# Fitting a minibinder to N-acetylmuramoyl-L-alanine amidase

Our story began with a phenylalanine on a loop of N-acetylmuramoyl-L-alanine amidase, our target. It shared the site with two tryptophans and an arginine, and across them lay a helical minibinder of 72 residues. All the structures and effects that follow came from computation, and none from experiment.

The target sequence: MRDIKYIVVHCSATQAGKAFTAKDIDRWHKERGWKGIGYHYVVNIDGSEETGRPEEQIGAHVKDYNKSSIGVCYIGGLNRMNKPEDTRTPQQKTALLALLKRLRRKYPKAKIVGHRDLSKDLNGNGTIESFEWSKACPSYNASLEYKNL

The starting binder: QYSDEDLDDAFMSLGMQEYFGKIEKAFKRDGQDRFEDFKKMVETVTGRRFSEEEIAYLRKLFEAMREIYASR

Predicted complex (target, then binder):
């Protein structure tokens, strides 16, 4: 089994209210040339949970950490102006908490972080790339919110 | 040099990952001409207008796509 050190929270970087699903993400990731969805779990706008890539498989969701992590993605993360915003519905907040508690029980040494907590200076050039999503995802401070789980 | 991860980050930053397939297909079909032609194509595909700040990110997307697909 993989040695899981991180449970990484992502958003889909889509506007609030668009009810995309794991099947949509799978299609988008296949269009990128990937074998399919890179996240292990998806939390839909209505709070329902969908599985993505099986947990035993290495995900494709965070450079340099895929081998040691589980990726969890909620649908949303952008406001109607396409700016980062915590768009989680009440149902998503409840479902995320329950899912993360379950994963923490399965992987008791794993740290719960947001994607942006792992994005700093990973390529060795001394700067994070100029695009903003990796600095904002998942549009809230997941490491602070879940630090006591 | 731009990587596939930079391309993905650009689409995510612009809130356009749902349009990736359509934009990629149009880009490969029409070539890597001028930024203004690229911008017009993206506006047509997405139905969006872009602010001055968003145009800067759209230029980065254009350059990333030119580099990545020119090397393939």
């Amino acid at each position: 089994m993989r040695d899981i050190k991180y449970i990484v929270v992502h958003c889909s970087a889509t506007q609030a209210g668009k009810a995309f699903t794991a099947k949509d993400i799978d299609r988008w990731h296949k269009e990128r040339g990937w074998k399919g969805i890179g996240y292990h779990y998806v939390v839909n706008i209505d709070g329902s949970e969908e599985t993505g890539r099986p947990e035993e498989q290495i995900g494709a969701h965070v450079k340099d950490y895929n081998k040691s992590s589980i990726g969890v993605c909620y649908i949303g993360g952008l406001n109607r102006m396409n700016k980062p915003e915590d768009t989680r519905t009440p149902q998503q907040k409840t479902a995320l908490l329950a899912l993360l508690k379950r994963l923490r029980r399965k992987y008791p040494k794993a740290k719960i972080v947001g994607h942006r907590d792992l994005s700093k200076d990973l390529n060795g050039n001394g700067t994070i790339e100029s695009f903003e999503w990796s600095k904002a995802c998942p549009s809230y401070n997941a490491s602070l919110e879940y630090k006591n789980l | 040099q731009y990587s596939d991860e930079d391309l993905d980050d650009a689409f995510m930053s612009l809130g356009m990952q749902e349009y990736f397939g359509k934009i990629e297909k149009a880009f490969k079909r029409d070539g890597q001409d001028r930024f203004e032609d690229f911008k017009k194509m993206v506006e047509t595909v997405t139905g969006r207008r872009f602010s001055e700040e968003e145009i800067a990110y759209l230029r980065k997307l254009f350059e990333a796509m030119r580099e990545i697909y020119a090397s393939r």

Let's get our bearings. On the binder's first helix, D9 and A10 rested against that target phenylalanine, F131, while M12 met target A13 and W133. The second helix faced target W28, E31 and R32, and the fourth brought Y57 and K60 up to target F131. Each variant was compared with its parent, the best design up to that point.

## G15Q and E24I

We began with G15Q and E24I, and the variant ranked lower than the parent. Binder G15, in a loop, had only grazed target A13, L78 and N82, as binder E24 had target E31. The variant could not be placed reliably, and such faint contacts did not explain the result.

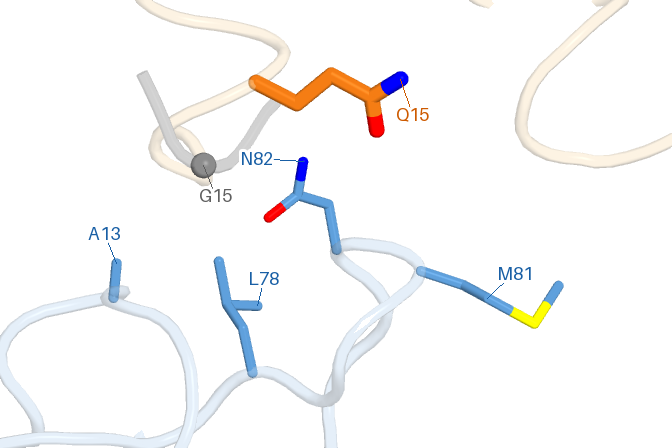
G15Q is shown near target A13, L78, M81 and N82, with the old residue in gray, the new in orange and the target's in blue. These views use one predicted model apiece and draw its polar contacts as dashes; a bond that most other predictions lack is treated as absent in the text.

## Q17L and F20D

With Q17L and F20D, computed binding went down sharply. Binder Q17 had hydrogen-bonded to the backbone of target S12 and leaned on W28, while binder F20 had lain against target E31 and R32. No dependable structure emerged, but trading a ring for a short acid beside target E31 plausibly cost surface contact and added repulsion.

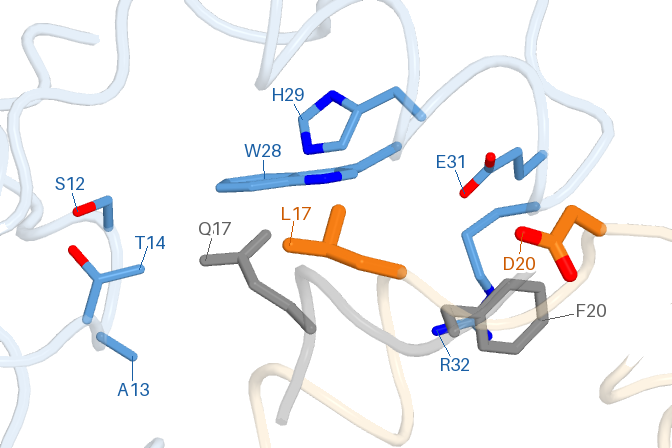
Q17L and F20D are overlaid on the parent's pose, near target S12, W28, E31 and R32.

## M12E and S13A

The pair M12E and S13A was predicted to be deleterious. Binder M12 had nestled against target A13 and W133, and binder S13 had hydrogen-bonded to that tryptophan's backbone. The new arrangement was uncertain, but alanine lacked the hydroxyl for that bond, and a charge probably suited the nonpolar patch poorly.

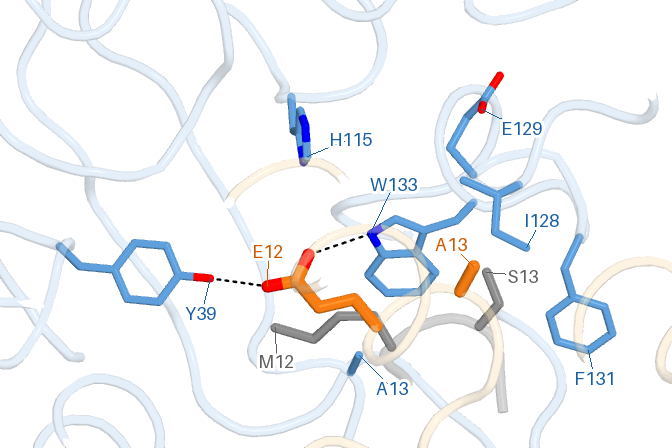
M12E and S13A appear with target residues including A13, F131 and W133.

## E5K and E53Y

E5K with E53Y gave a poorer predicted binder. Binder E5 had touched target K63, and binder E53 had just reached target K83. Removing two acids near lysines may have cost some attraction, though there was no trustworthy model in which to check.

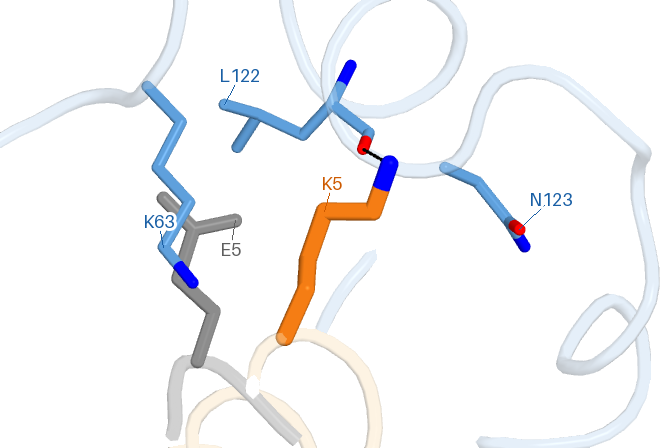
E5K is shown with target K63, L122 and N123.

## A10L and R48A

Next came A10L and R48A, which ranked far lower. Binder A10 had sat against target F131, and binder R48 against target N82. The variant's position was unresolved. Leucine may have been too bulky where a methyl group had fitted, or alanine too short to replace arginine.

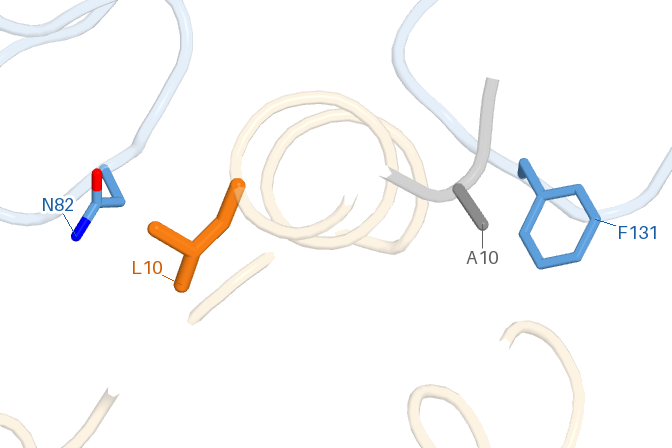
A10L is superimposed on the parent's pose, with target N82 and F131.

## A10W and M12F

Together, A10W and M12F were predicted to weaken binding greatly. Binder A10 and M12 had already been touching the rings of target F131 and W133, respectively. Adding aromatics there might sound attractive, but rigid rings need room. Crowding was a reasonable guess, although the new contacts could not be established.

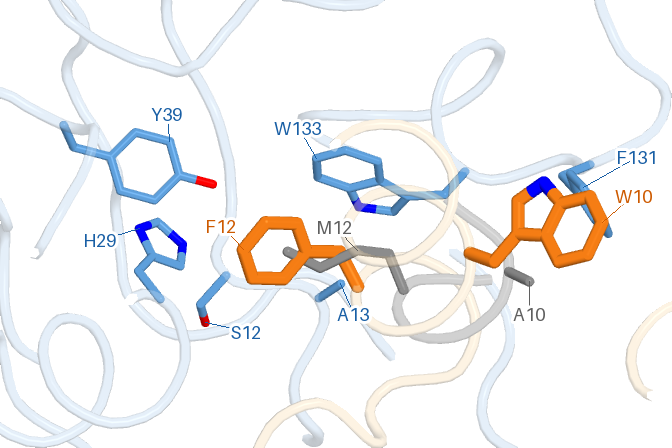
A10W and M12F are laid onto the parent's pose, near target A13, F131 and W133.

## M12I and Q17N

After M12I and Q17N, computed binding fell. Both mutations kept the chemical class but shortened the reach. No reliable complex was obtained, so we could only infer that isoleucine fitted target A13 and W133 less well, or that asparagine fell short of target S12 and W28.

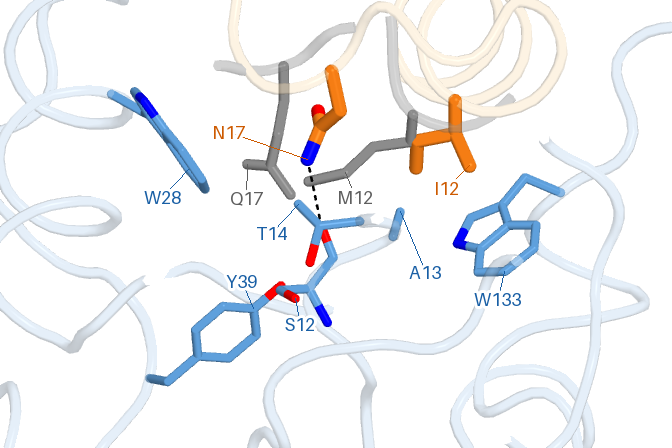
M12I and Q17N appear among target S12, A13, W28 and W133.

## R48T and K60W

The variant carrying R48T and K60W ranked below the parent. Binder K60 had hydrogen-bonded to target S130 and lain along F131, while binder R48 had met target N82. The replacements could not be located with confidence, but a stiff tryptophan may have been unable to do both of the lysine's jobs.

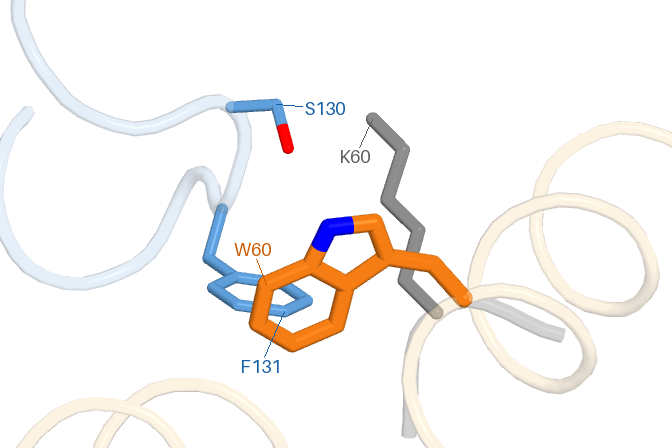
K60W is overlaid on the parent's pose beside target S130 and F131.

## D4E and M12Q

D4E and M12Q were predicted to weaken binding. Binder D4 had hardly reached target R32, so suspicion fell on placing a polar amide by target A13 and W133, though the geometry remained unclear. Four replacements of binder M12 had now fared poorly, each alongside another mutation.

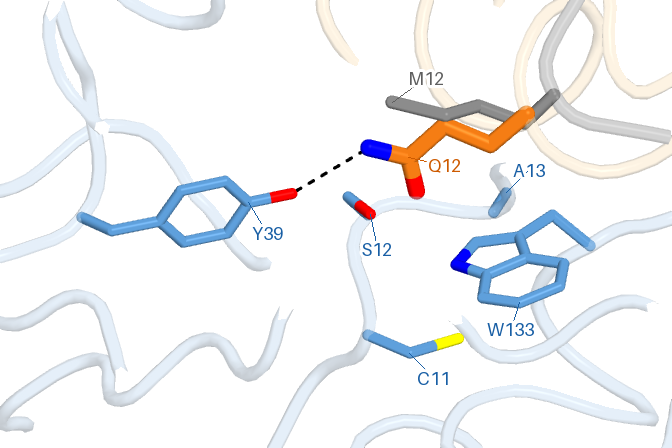
M12Q is shown near target S12, A13, Y39 and W133.

## L7S and E54K

Combining L7S with E54K made a poorer predicted binder. Binder L7 had only brushed target R32, and binder E54 had skirted target M81, N82 and K83. No convincing placement was found. Perhaps serine supported the binder's helix less well, or the new lysine was repelled by target K83.

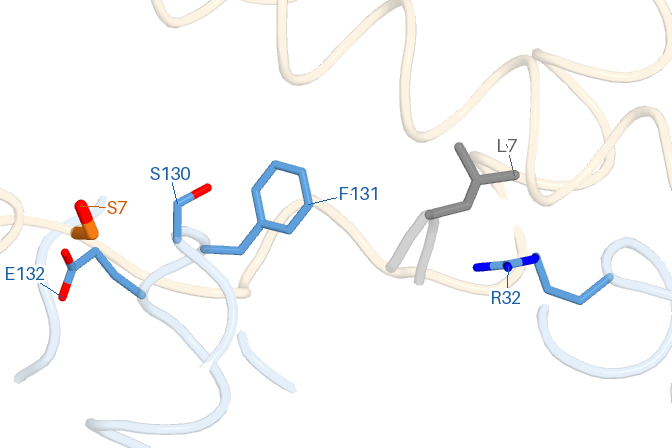
L7S is superimposed on the parent's pose, with target R32, S130, F131 and E132.

## D9L and R48V

For D9L and R48V, the predicted effect was strongly deleterious. Binder D9 had rested on target F131, and binder R48 on target N82. Leucine might seem the more natural partner for phenylalanine, and with no firm structure for the variant, the contacts left this large drop unexplained.

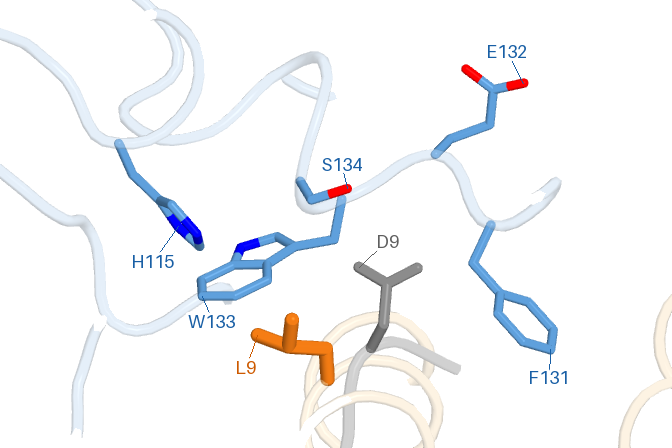
D9L is laid onto the parent's pose, near target F131, E132 and W133.

## Q17W and Y57K

With Q17W and Y57K, computed binding went up sharply. Binder Q17 had touched target W28 and bonded to the S12 backbone. In its place, W17 lay against target W28, H29 and R32 and hydrogen-bonded to H29. Meanwhile, binder K57 only grazed target F131, where Y57 had covered F131 and E132.

Elsewhere, binder E18 lost its salt bridge to target K18, and binder D8 and R48 lost their packing against target R32 and N82, respectively. The tryptophan, offering both a broad face and a hydrogen-bond donor, was the likelier source of the gain, but it was never tested alone. This variant became the parent.

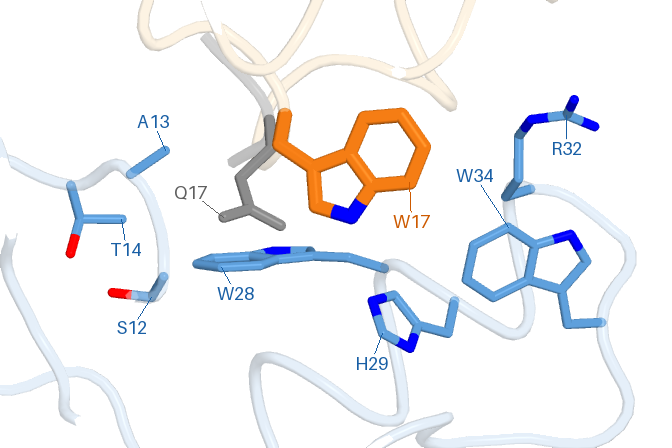
Q17W appears with target residues including S12, W28, H29 and R32.

## F20H and Q32K

F20H and Q32K were predicted to be beneficial. Binder H20 kept the phenylalanine's contacts with target E31 and R32, added one with W28, and hydrogen-bonded to both R32 and the W28 backbone. Binder position 32, in a loop, made no lasting target contact before or after, which suggested that the polar ring mattered more.

The neighbors adjusted too. Binder E18 regained its salt bridge to target K18 and added a backbone hydrogen bond with target W28. Binder D4 traded a salt bridge with target R32 for simple contact, and binder W17 no longer nestled against target H29 and R32. Both mutations were carried forward.

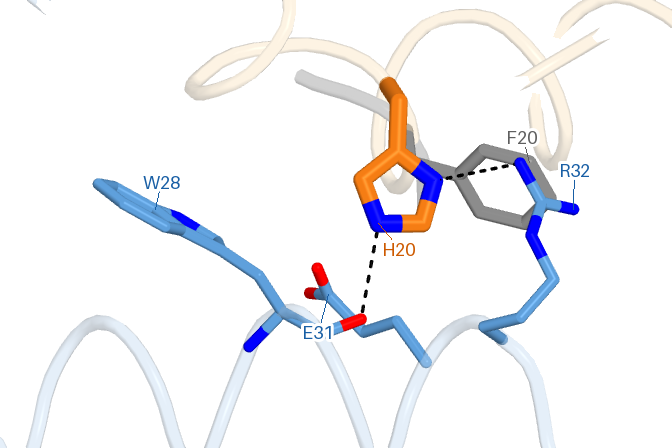
F20H is shown beside target W28, E31 and R32.

## D8A and K60H

The variant with D8A and K60H ranked far below its parent. In that parent, binder D8 had formed a salt bridge with target R32, and binder K60 another with target E129. The new complex was too uncertain to read, but neither alanine nor a mostly neutral histidine was likely to preserve those charge pairs.

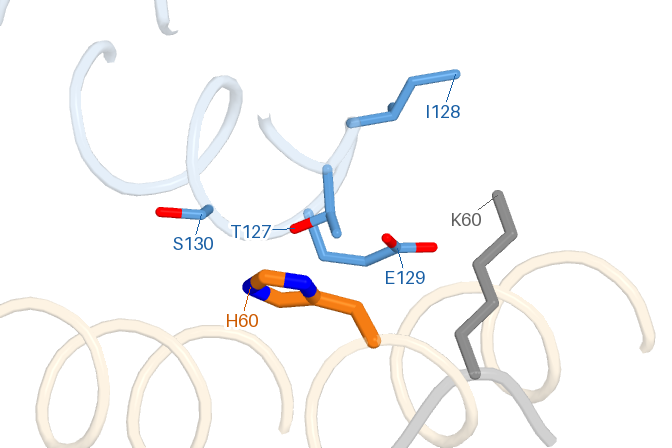
K60H appears with target T127, I128, E129 and S130.

## D4H and E24D

D4H and E24D lowered computed binding. Binder D24 kept the salt bridge that E24 had by now formed with target R32, but binder H4 only skimmed that arginine, where D4 had rested against it. Binder K57 gained contact with target F131, while binder E18 lost its backbone hydrogen bond with target W28. The losses presumably outweighed the gain, and the parent stayed.

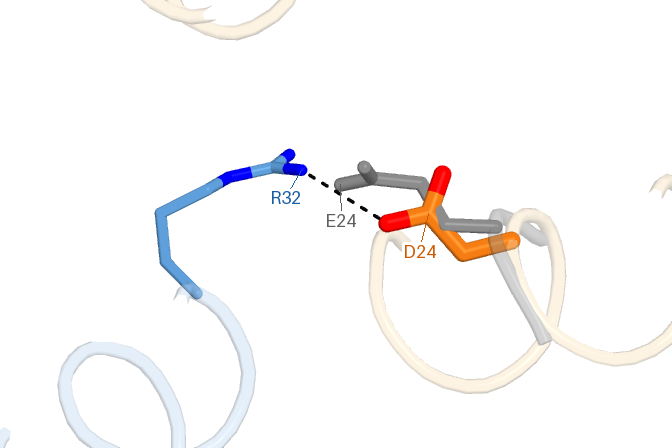
E24D is shown next to target R32.

## E24R and D33M

E24R and D33M were predicted to strengthen binding. That may surprise you, because binder position 24 went from a salt bridge with target R32 to a like charge beside it, and loop position 33 had no persistent target contact either way. Binder H20 also lost its hydrogen bond to target R32.

However, binder E5 left target K63 and formed a salt bridge with R32. That rearrangement may have compensated, though the contacts did not fully explain the improvement. Both mutations were kept.

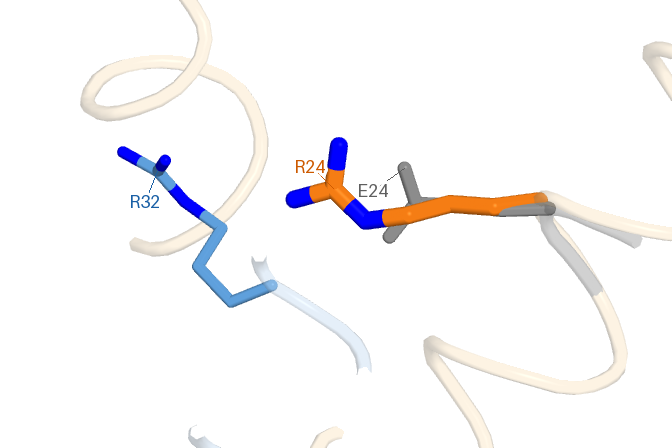
E24R is shown next to target R32.

## The design with Q17W, F20H, E24R, Q32K, D33M and Y57K

That variant was the best overall, ranking far higher than the start, and its interface was modelled with confidence.

Its sequence: QYSDEDLDDAFMSLGMWEYHGKIRKAFKRDGKMRFEDFKKMVETVTGRRFSEEEIAKLRKLFEAMREIYASR

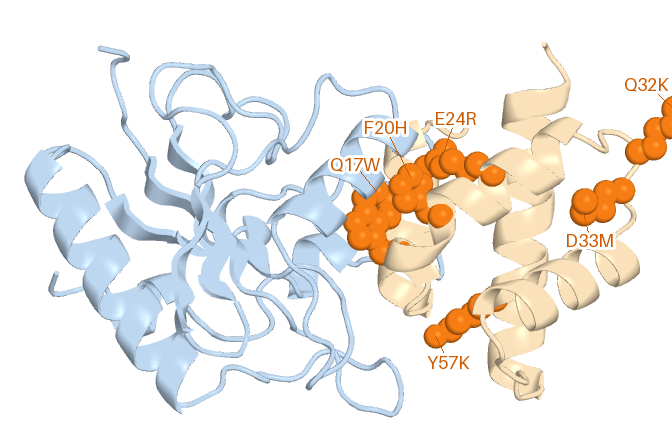
The whole final complex shows the target in pale blue and the binder in pale orange, with the mutated side chains as orange spheres.

## What the predictions favored

So what did this target want? Along its helix bearing W28, E31 and R32, the predictions favored rings able to hydrogen-bond: tryptophan at binder position 17 and histidine at 20, with binder E18 pairing with target K18. They also favored keeping the binder's acids at 4, 5 and 8 around target R32, whereas an acid at 24 was dispensable.

Across the site, the preferred binder kept a small A10 against target F131, D9 and a flexible M12 against target W133, and K60 hydrogen-bonded to target S130. Binder S13, L14 and K57 also lined target F131, while binder Y2, D6 and A64 met target I128.

The predictions argued against bulk at binder position 10, replacing M12 or K60, stripping the charge from D8, and putting a short acid at 20. Because the mutations always came in pairs, each of these preferences remained an inference.